# Side-chain substitutions in a minibinder against a CENP-V/GFA domain protein

An extended stretch of protein offers a binder backbone hydrogen bonds but little in the way of a pocket. At this site, such a stretch mixes branched hydrophobic side chains with acidic ones, so a partner must follow its backbone while accommodating both kinds of chemistry. The site lies near the C terminus of a CENP-V/GFA domain-containing protein from Hyphomicrobiales, and the partner is a 79-residue minibinder. Every structure and outcome described here is computed, and none is measured in an assay.

Target sequence: MVREVHGSCHCGAVKITVTRPPADVTECHCTICRRYAGLWAYYPVKDVSLTGPTEVYIWGRKYLEYHRCSNCGCVMAWLPRGEYPECGVNVRMLDFDINSVKLIVEEDASV

Starting binder sequence: QEPELVYRIRQRPRDPDGEEVDKRYDTALGRDADGRPALVLSDTYRSILEMPAAYRDAFVAVVRRIAADNGLVLEPPLQ

In the starting model, the binder's first strand and the loop leading into it run alongside the target, with Glu4, Val6, Arg8 and Arg10 making backbone hydrogen bonds from target Leu103 to Ala109. The binder's second helix lies against target Glu107, Ala109 and Val111. Substitutions always refer to the binder. Each mutant is compared with the parent sequence, meaning the best design available at that point.

## The first strand along the target's acidic stretch

R8M+R10I greatly reduces predicted binding. In the parent sequence, Arg8 rests on target Ile104 and Glu106, while Arg10 forms a salt bridge with Glu106, and both also pair with the target backbone. Methionine and isoleucine can in principle keep that pairing, but neither offers a positive charge to the glutamate. The mutant has no reliable modelled pose, so lost charge complementarity is only a possible cause.

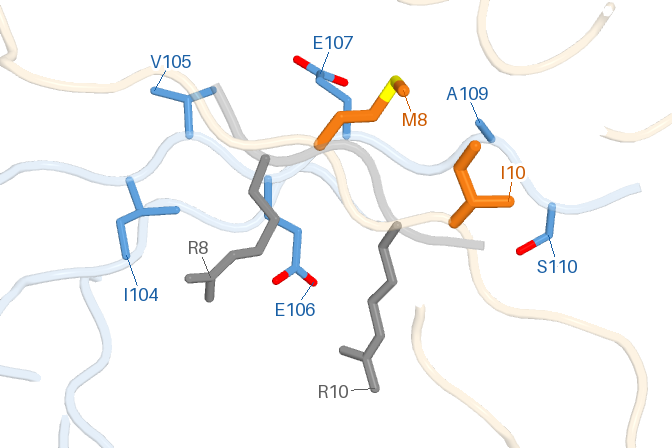
R8M+R10I is laid onto the parent pose near target Ile104, Glu106 and Glu107, with old side chains in gray, new ones in orange and target residues in blue. Each close-up shows one of several predicted models, with close polar atoms joined by dashes; the text counts only contacts that most of the models share.

With I9K+Y55F, predicted affinity is far lower, and the binder cannot be placed with confidence. Binder Ile9 only grazes target Glu107 and Ala109, and Tyr55, in the second helix, lies against target Val111. Lysine might seem to suit the nearby acids, but it replaces a β-branched hydrophobic residue that may support the binder's own fold. The effect of removing the Tyr55 hydroxyl cannot be separated from this.

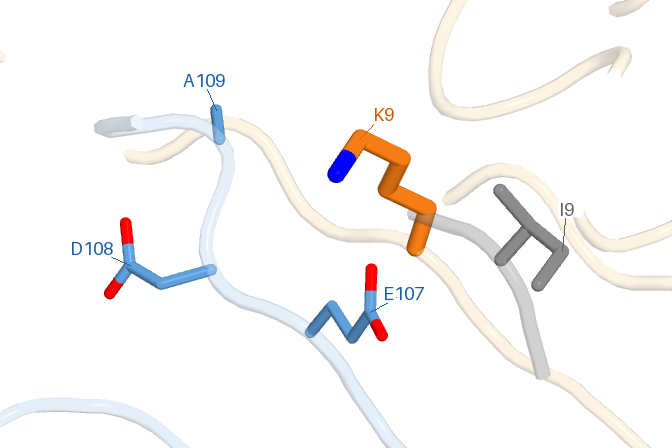
I9K is shown beside target Glu107, Asp108 and Ala109.

R12L+P16L is predicted to diminish binding. Binder Leu12 keeps the backbone hydrogen bond to target Ser110 but cannot reproduce the arginine's salt bridge with Asp108. Leu16 also gives up the contact that proline makes with target Arg61. A new salt bridge from binder Glu20 to Arg61 apparently does not compensate.

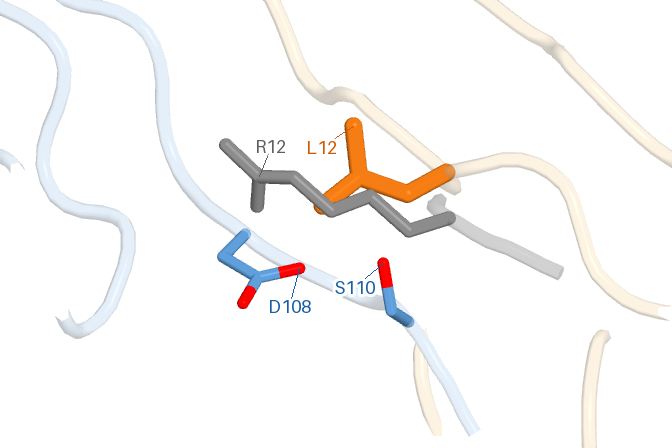
R12L is shown with target Asp108 and Ser110, with the old binder laid onto the new pose.

Predicted binding is sharply reduced for Q11F+R12V+Y55R+V62R. In the parent sequence, Gln11 hydrogen-bonds to the backbone of target Ala109, Arg12 pairs with Asp108, and Tyr55 and Val62 cover target Val111 and Ala109, respectively. The substitutions remove polar groups from the strand and put long, charged side chains against small nonpolar ones on the target. Either mismatch could matter, but no dependable pose is available to distinguish them.

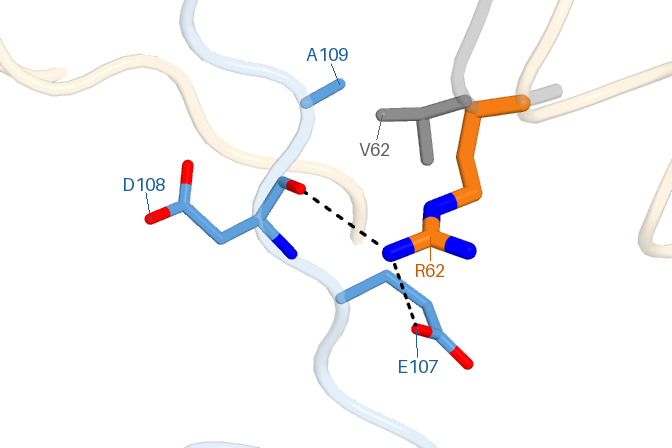
V62R is shown near target Glu107, Asp108 and Ala109.

## The N-terminal loop and the contacts flanking the strand

P3Q+R10K is predicted to boost binding. Binder Pro3 simply rests on target Asn99 and Val101, whereas Gln3 hydrogen-bonds to the backbone of Ile98 and Val101 and lies against Asn99 and Leu103. Its amide plausibly helps to fasten this end of the binder. Lys10 preserves the backbone pairing and the packing on target Glu106, although the salt bridge to that residue now comes from binder Arg24 in the second strand. The bridge from binder Arg12 to target Asp108 disappears. Both substitutions are carried into the new parent sequence.

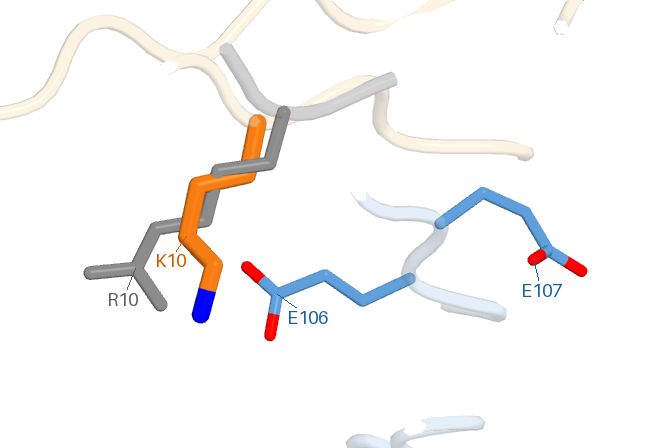
R10K is shown next to target Glu106 and Glu107.

For R8L+R14K+Y55F+R65N, predicted affinity is much lower. Binder Leu8 retains the arginine's packing and backbone pairing, Phe55 still meets target Val111, and Lys10 gains a salt bridge with target Glu106. However, binder residues 14 and 54 lose contact with Val111, and Asn65 cannot maintain the salt bridge to target Glu107. The binder also sheds positive charge near an acidic surface. These changes may add up, but none is isolated as the cause.

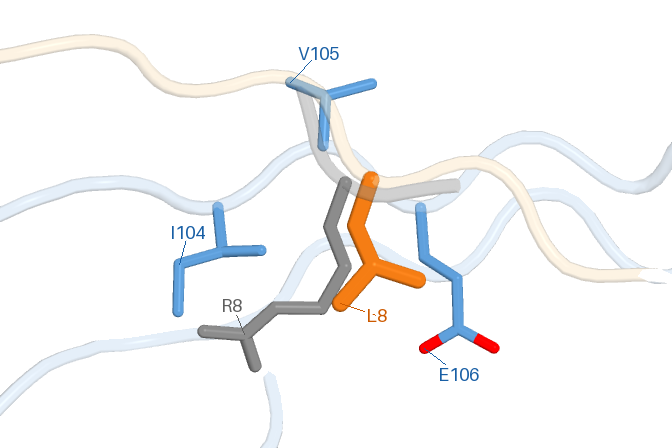
R8L is shown against target Ile104, Val105 and Glu106.

V6F+Q11S is predicted to diminish binding substantially. Binder Val6 contacts target Lys102 and pairs with the backbone of Leu103 and Val105, whereas Phe6 loses those interactions and only brushes Val105. Ser11 is shorter than glutamine and no longer hydrogen-bonds to target Ala109. Binder Gln3 also loses its hydrogen bonds. Although binder Leu5, Tyr7 and Glu20 pick up contacts with target Ile104, Glu107 and Arg61, the pattern suggests a strand displaced from its earlier alignment.

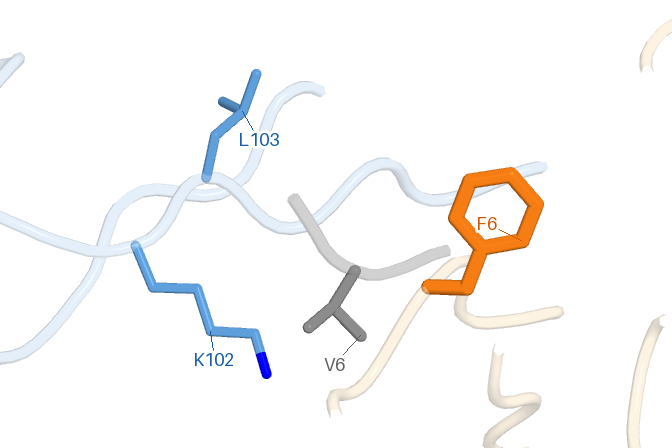
V6F is shown near target Lys102 and Leu103.

E4L+R24P also brings a large reduction in predicted binding. Leu4 keeps the backbone hydrogen bond to target Leu103 but loses the glutamate's contact with Lys102, and neighbouring Gln3 lets go of target Ile98, Asn99 and Val101. Pro24 removes the salt bridge to target Glu106. Because proline lacks a backbone NH, it may also disturb the binder's second strand.

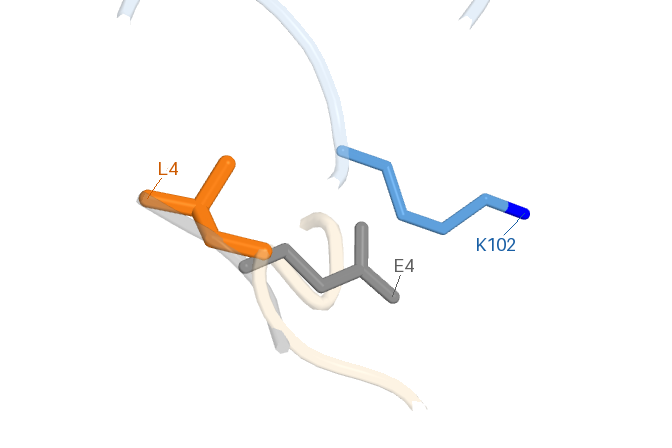
E4L is shown beside target Lys102.

Predicted affinity is lower with Y7W+P16Y. Binder Trp7 lies on target Val105 just as tyrosine does, so the larger ring gains no new partner. Pro16 makes only a marginal contact with target Arg61 in this parent sequence, and Tyr16 makes no persistent contact. These small differences do not readily explain the result, although replacing proline could loosen the binder's loop.

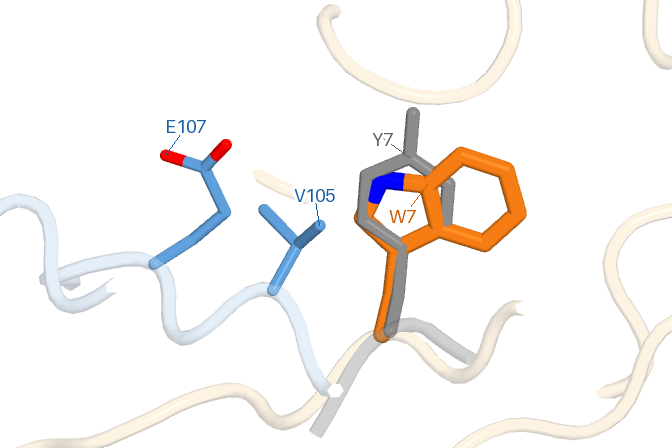
Y7W is shown with target Val105 and Glu107.

Q3I+V6M+R8N+Q11M strongly reduces predicted binding and leaves the pose uncertain. Isoleucine and methionine lack the amides with which binder Gln3 and Gln11 reach the target backbone. Between them, Met6 and Asn8 replace residues that pair with target Leu103, Val105 and Glu107, and asparagine is generally a poor strand former. Several supports of the same strand are thus altered at once, and their contributions cannot be separated.

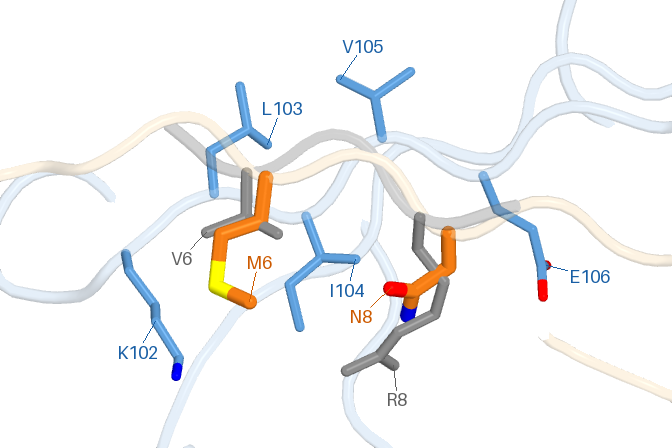
R8N and V6M are shown along the target segment from Lys102 to Glu106.

## The strand's entry and its hydrophobic neighbours

Q3V+K10R leaves predicted binding essentially unchanged. Binder Val3 loses the glutamine's hydrogen bonds and retains only a light touch on target Asn99. Arg10 restores its salt bridge with target Glu106 as Arg24 loses its own, while binder Arg12 bridges to both Glu106 and Asp108, and Pro16 meets target Tyr63. Gains at the acidic stretch may offset losses at the entry. This mutant differs from the starting design only in having valine instead of proline at position 3, which suggests that removing that proline is itself useful. The parent sequence keeps Gln3 and Lys10.

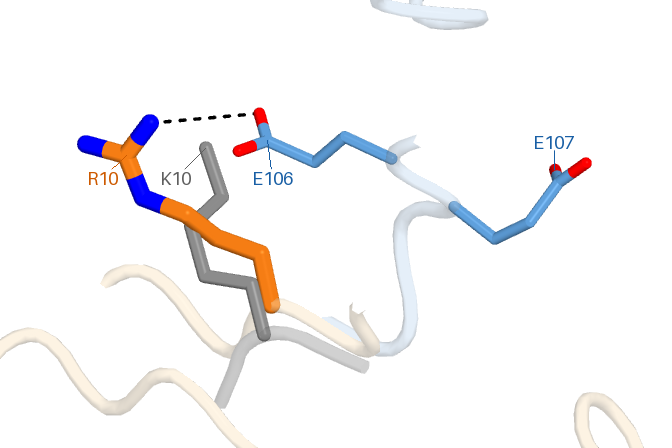
K10R is shown next to target Glu106 and Glu107.

With E4P+L5I, predicted binding is reduced. Binder Pro4 preserves both the contact with target Lys102 and the backbone hydrogen bond to Leu103. Ile5, however, makes only glancing contact with target Leu103 and Val105, which leucine covers in the parent sequence. Gln3 loses its hydrogen bonds and its packing on Leu103. Placing a rigid proline next to a β-branched residue may restrict how the loop approaches the target.

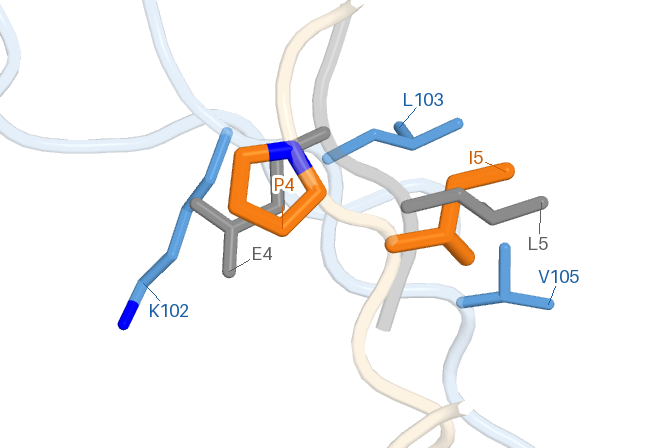
E4P+L5I is shown with target Lys102, Leu103 and Val105.

E4H+Y7Q+I9L+R24M gives a far lower predicted affinity, with no trustworthy pose. His4 removes a negative charge beside target Lys102, Gln7 takes away the ring that covers target Val105, and Met24 cannot form a salt bridge with target Glu106. Leu9 remains hydrophobic but changes the side chain's branching. Any of these could contribute.

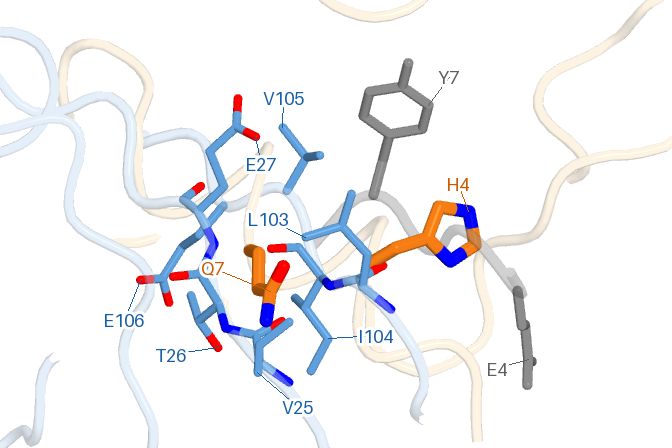
E4H and Y7Q are laid onto the parent pose near target Glu27, Leu103 and Val105.

Predicted binding falls steeply with I9H+I66Y, and again no convincing placement emerges. Binder Ile9 has little direct contact with the target, whereas Ile66, in the second helix, rests against target Glu107. Both are replaced by aromatic rings bearing polar groups. This could disrupt packing between the binder's strand and helix, or crowd Glu107, although neither explanation is established.

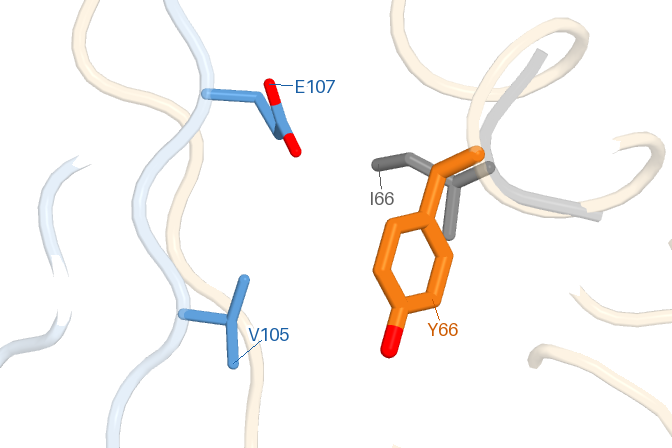
I66Y is laid onto the parent pose beside target Val105 and Glu107.

E4L+L5R is predicted to diminish binding. Here binder Leu4 keeps both the packing on target Lys102 and the backbone bond to Leu103, so leucine at this position does not necessarily break either. Arg5 still reaches target Val105 but no longer covers Leu103, and binder Gln3 loses contact with target Asn99. A charged side chain seems a poor match for this hydrophobic patch, though the loss of the Glu4 charge may also matter.

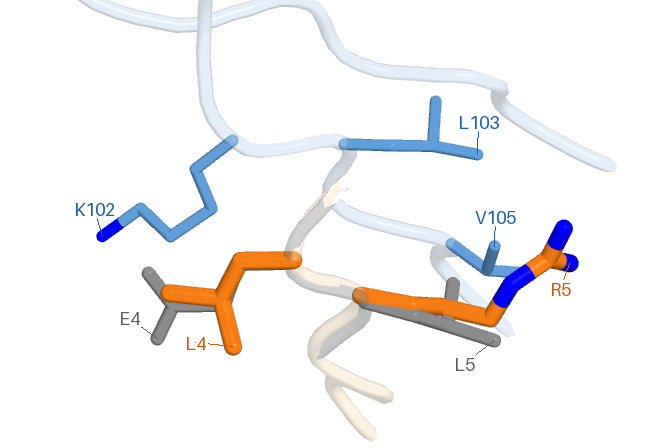
E4L+L5R is shown with target Lys102, Leu103 and Val105.

Q3V+I9P lowers predicted affinity drastically, and the complex is not confidently modelled. Val3 cannot make the glutamine's hydrogen bonds to target Ile98 and Val101, but it is tolerated alongside K10R. Suspicion therefore falls mainly on Pro9, which removes a backbone NH and constrains the strand between binder Arg8 and Lys10, both of which pair with target Glu107.

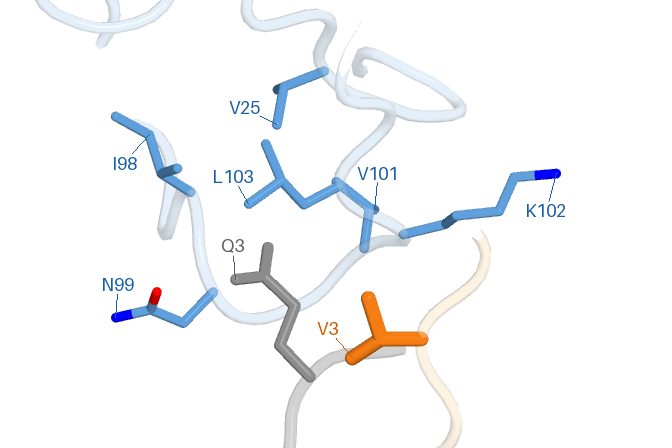
Q3V is laid onto the parent pose near target Ile98, Asn99, Val101 and Leu103.

## The second helix and the interface margins

Predicted binding is improved by P13Q+A54E. Neither proline nor glutamine at binder position 13 makes lasting contact with the target. Glu54 only skims target Val111, against which alanine packs, and binder Tyr55 also loses its contact with that residue. The contacts therefore do not explain the gain. Removing a proline from the first strand may relax the binder's backbone, but this is conjecture. Both substitutions enter the parent sequence.

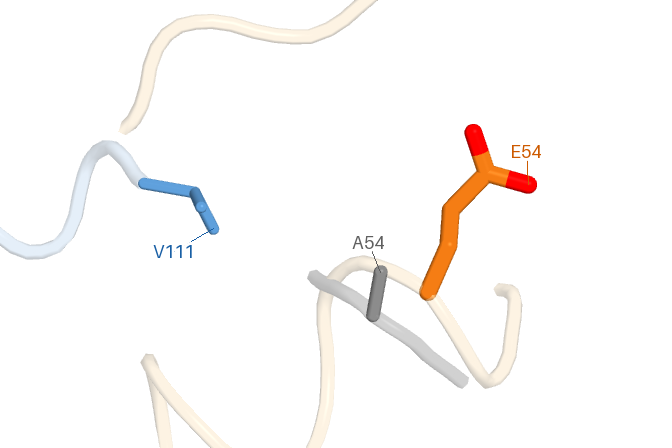
A54E is shown beside target Val111.

L5I+V40L+R65N+D69E gives a higher predicted affinity. Binder Ile5 packs on target Leu103, as leucine does, while Asn65 gives up the salt bridge with target Glu107. Positions 40, in the third strand, and 69, in the second helix, have no sustained target contact before or after substitution. No new interaction accounts for the gain, which may arise within the binder. L5I and R65N each also occur in a mutant with reduced predicted binding, so their effects either depend on context or are outweighed by their companions. All four substitutions are retained.

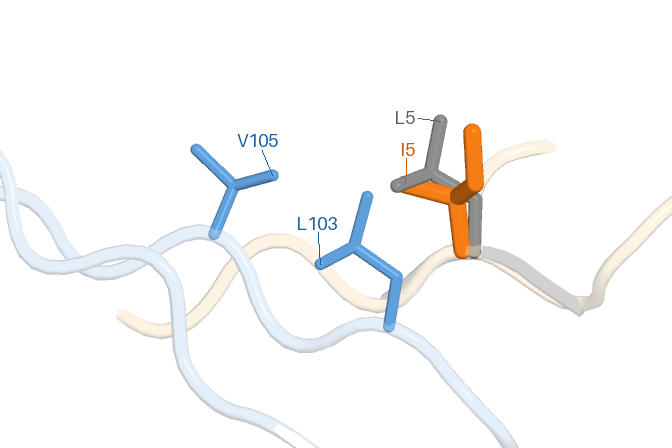
L5I is shown with target Leu103 and Val105.

## The complete interface

The best design overall combines P3Q+L5I+R10K+P13Q+V40L+A54E+R65N+D69E. Its predicted binding is greatly improved over that of the starting design, and its interface is modelled with confidence.

Final binder sequence: QEQEIVYRIKQRQRDPDGEEVDKRYDTALGRDADGRPALLLSDTYRSILEMPAEYRDAFVAVVRNIAAENGLVLEPPLQ

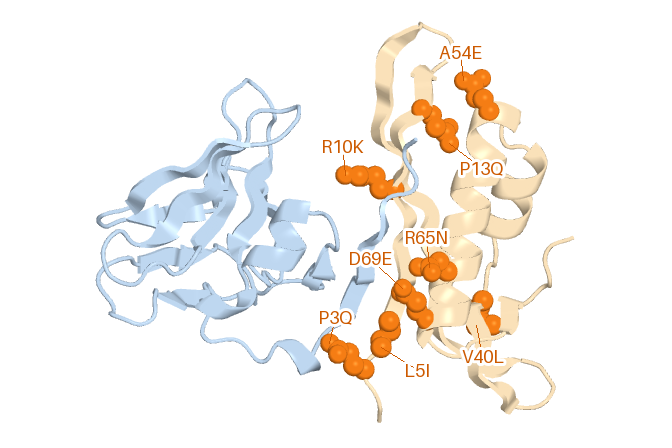
The final complex is shown with the target in pale blue, the binder in pale orange and the side chains that differ from the start as orange spheres.

## What this target wants from a binder

The predictions favor an uninterrupted strand in which binder positions 4, 6, 8 and 10 pair with the backbone of target Leu103, Val105, Glu107 and Ala109. Compact valine suits position 6, leucine or isoleucine at position 5 covers target Leu103, and tyrosine at position 7 covers Val105. Glutamines at positions 3 and 11 add hydrogen bonds to the target backbone at either end, although valine is tolerated at position 3 when Arg10 is present.

Basic side chains at binder positions 8, 10 and 24 are favored around target Glu106, with either lysine or arginine acceptable at position 10. Arg12 is retained as well, bonding through its backbone to target Ser110 despite lying near the like charge of target Arg61. Aliphatic Val62 and Ile66 support the interface at target Glu107 and Ala109. The final model does without salt bridges to target Glu107 and Asp108, and without firm packing on Val111.

The predictions disfavor proline within the strands, bulky replacements at binder positions 6, 62 and 66, a charge at position 5, and loss of the basic residues around target Glu106. Ile9 also appears worth keeping despite its slight target contact, since every mutant that replaces it has far lower predicted binding. Because the substitutions occur in combination, each of these preferences remains an inference.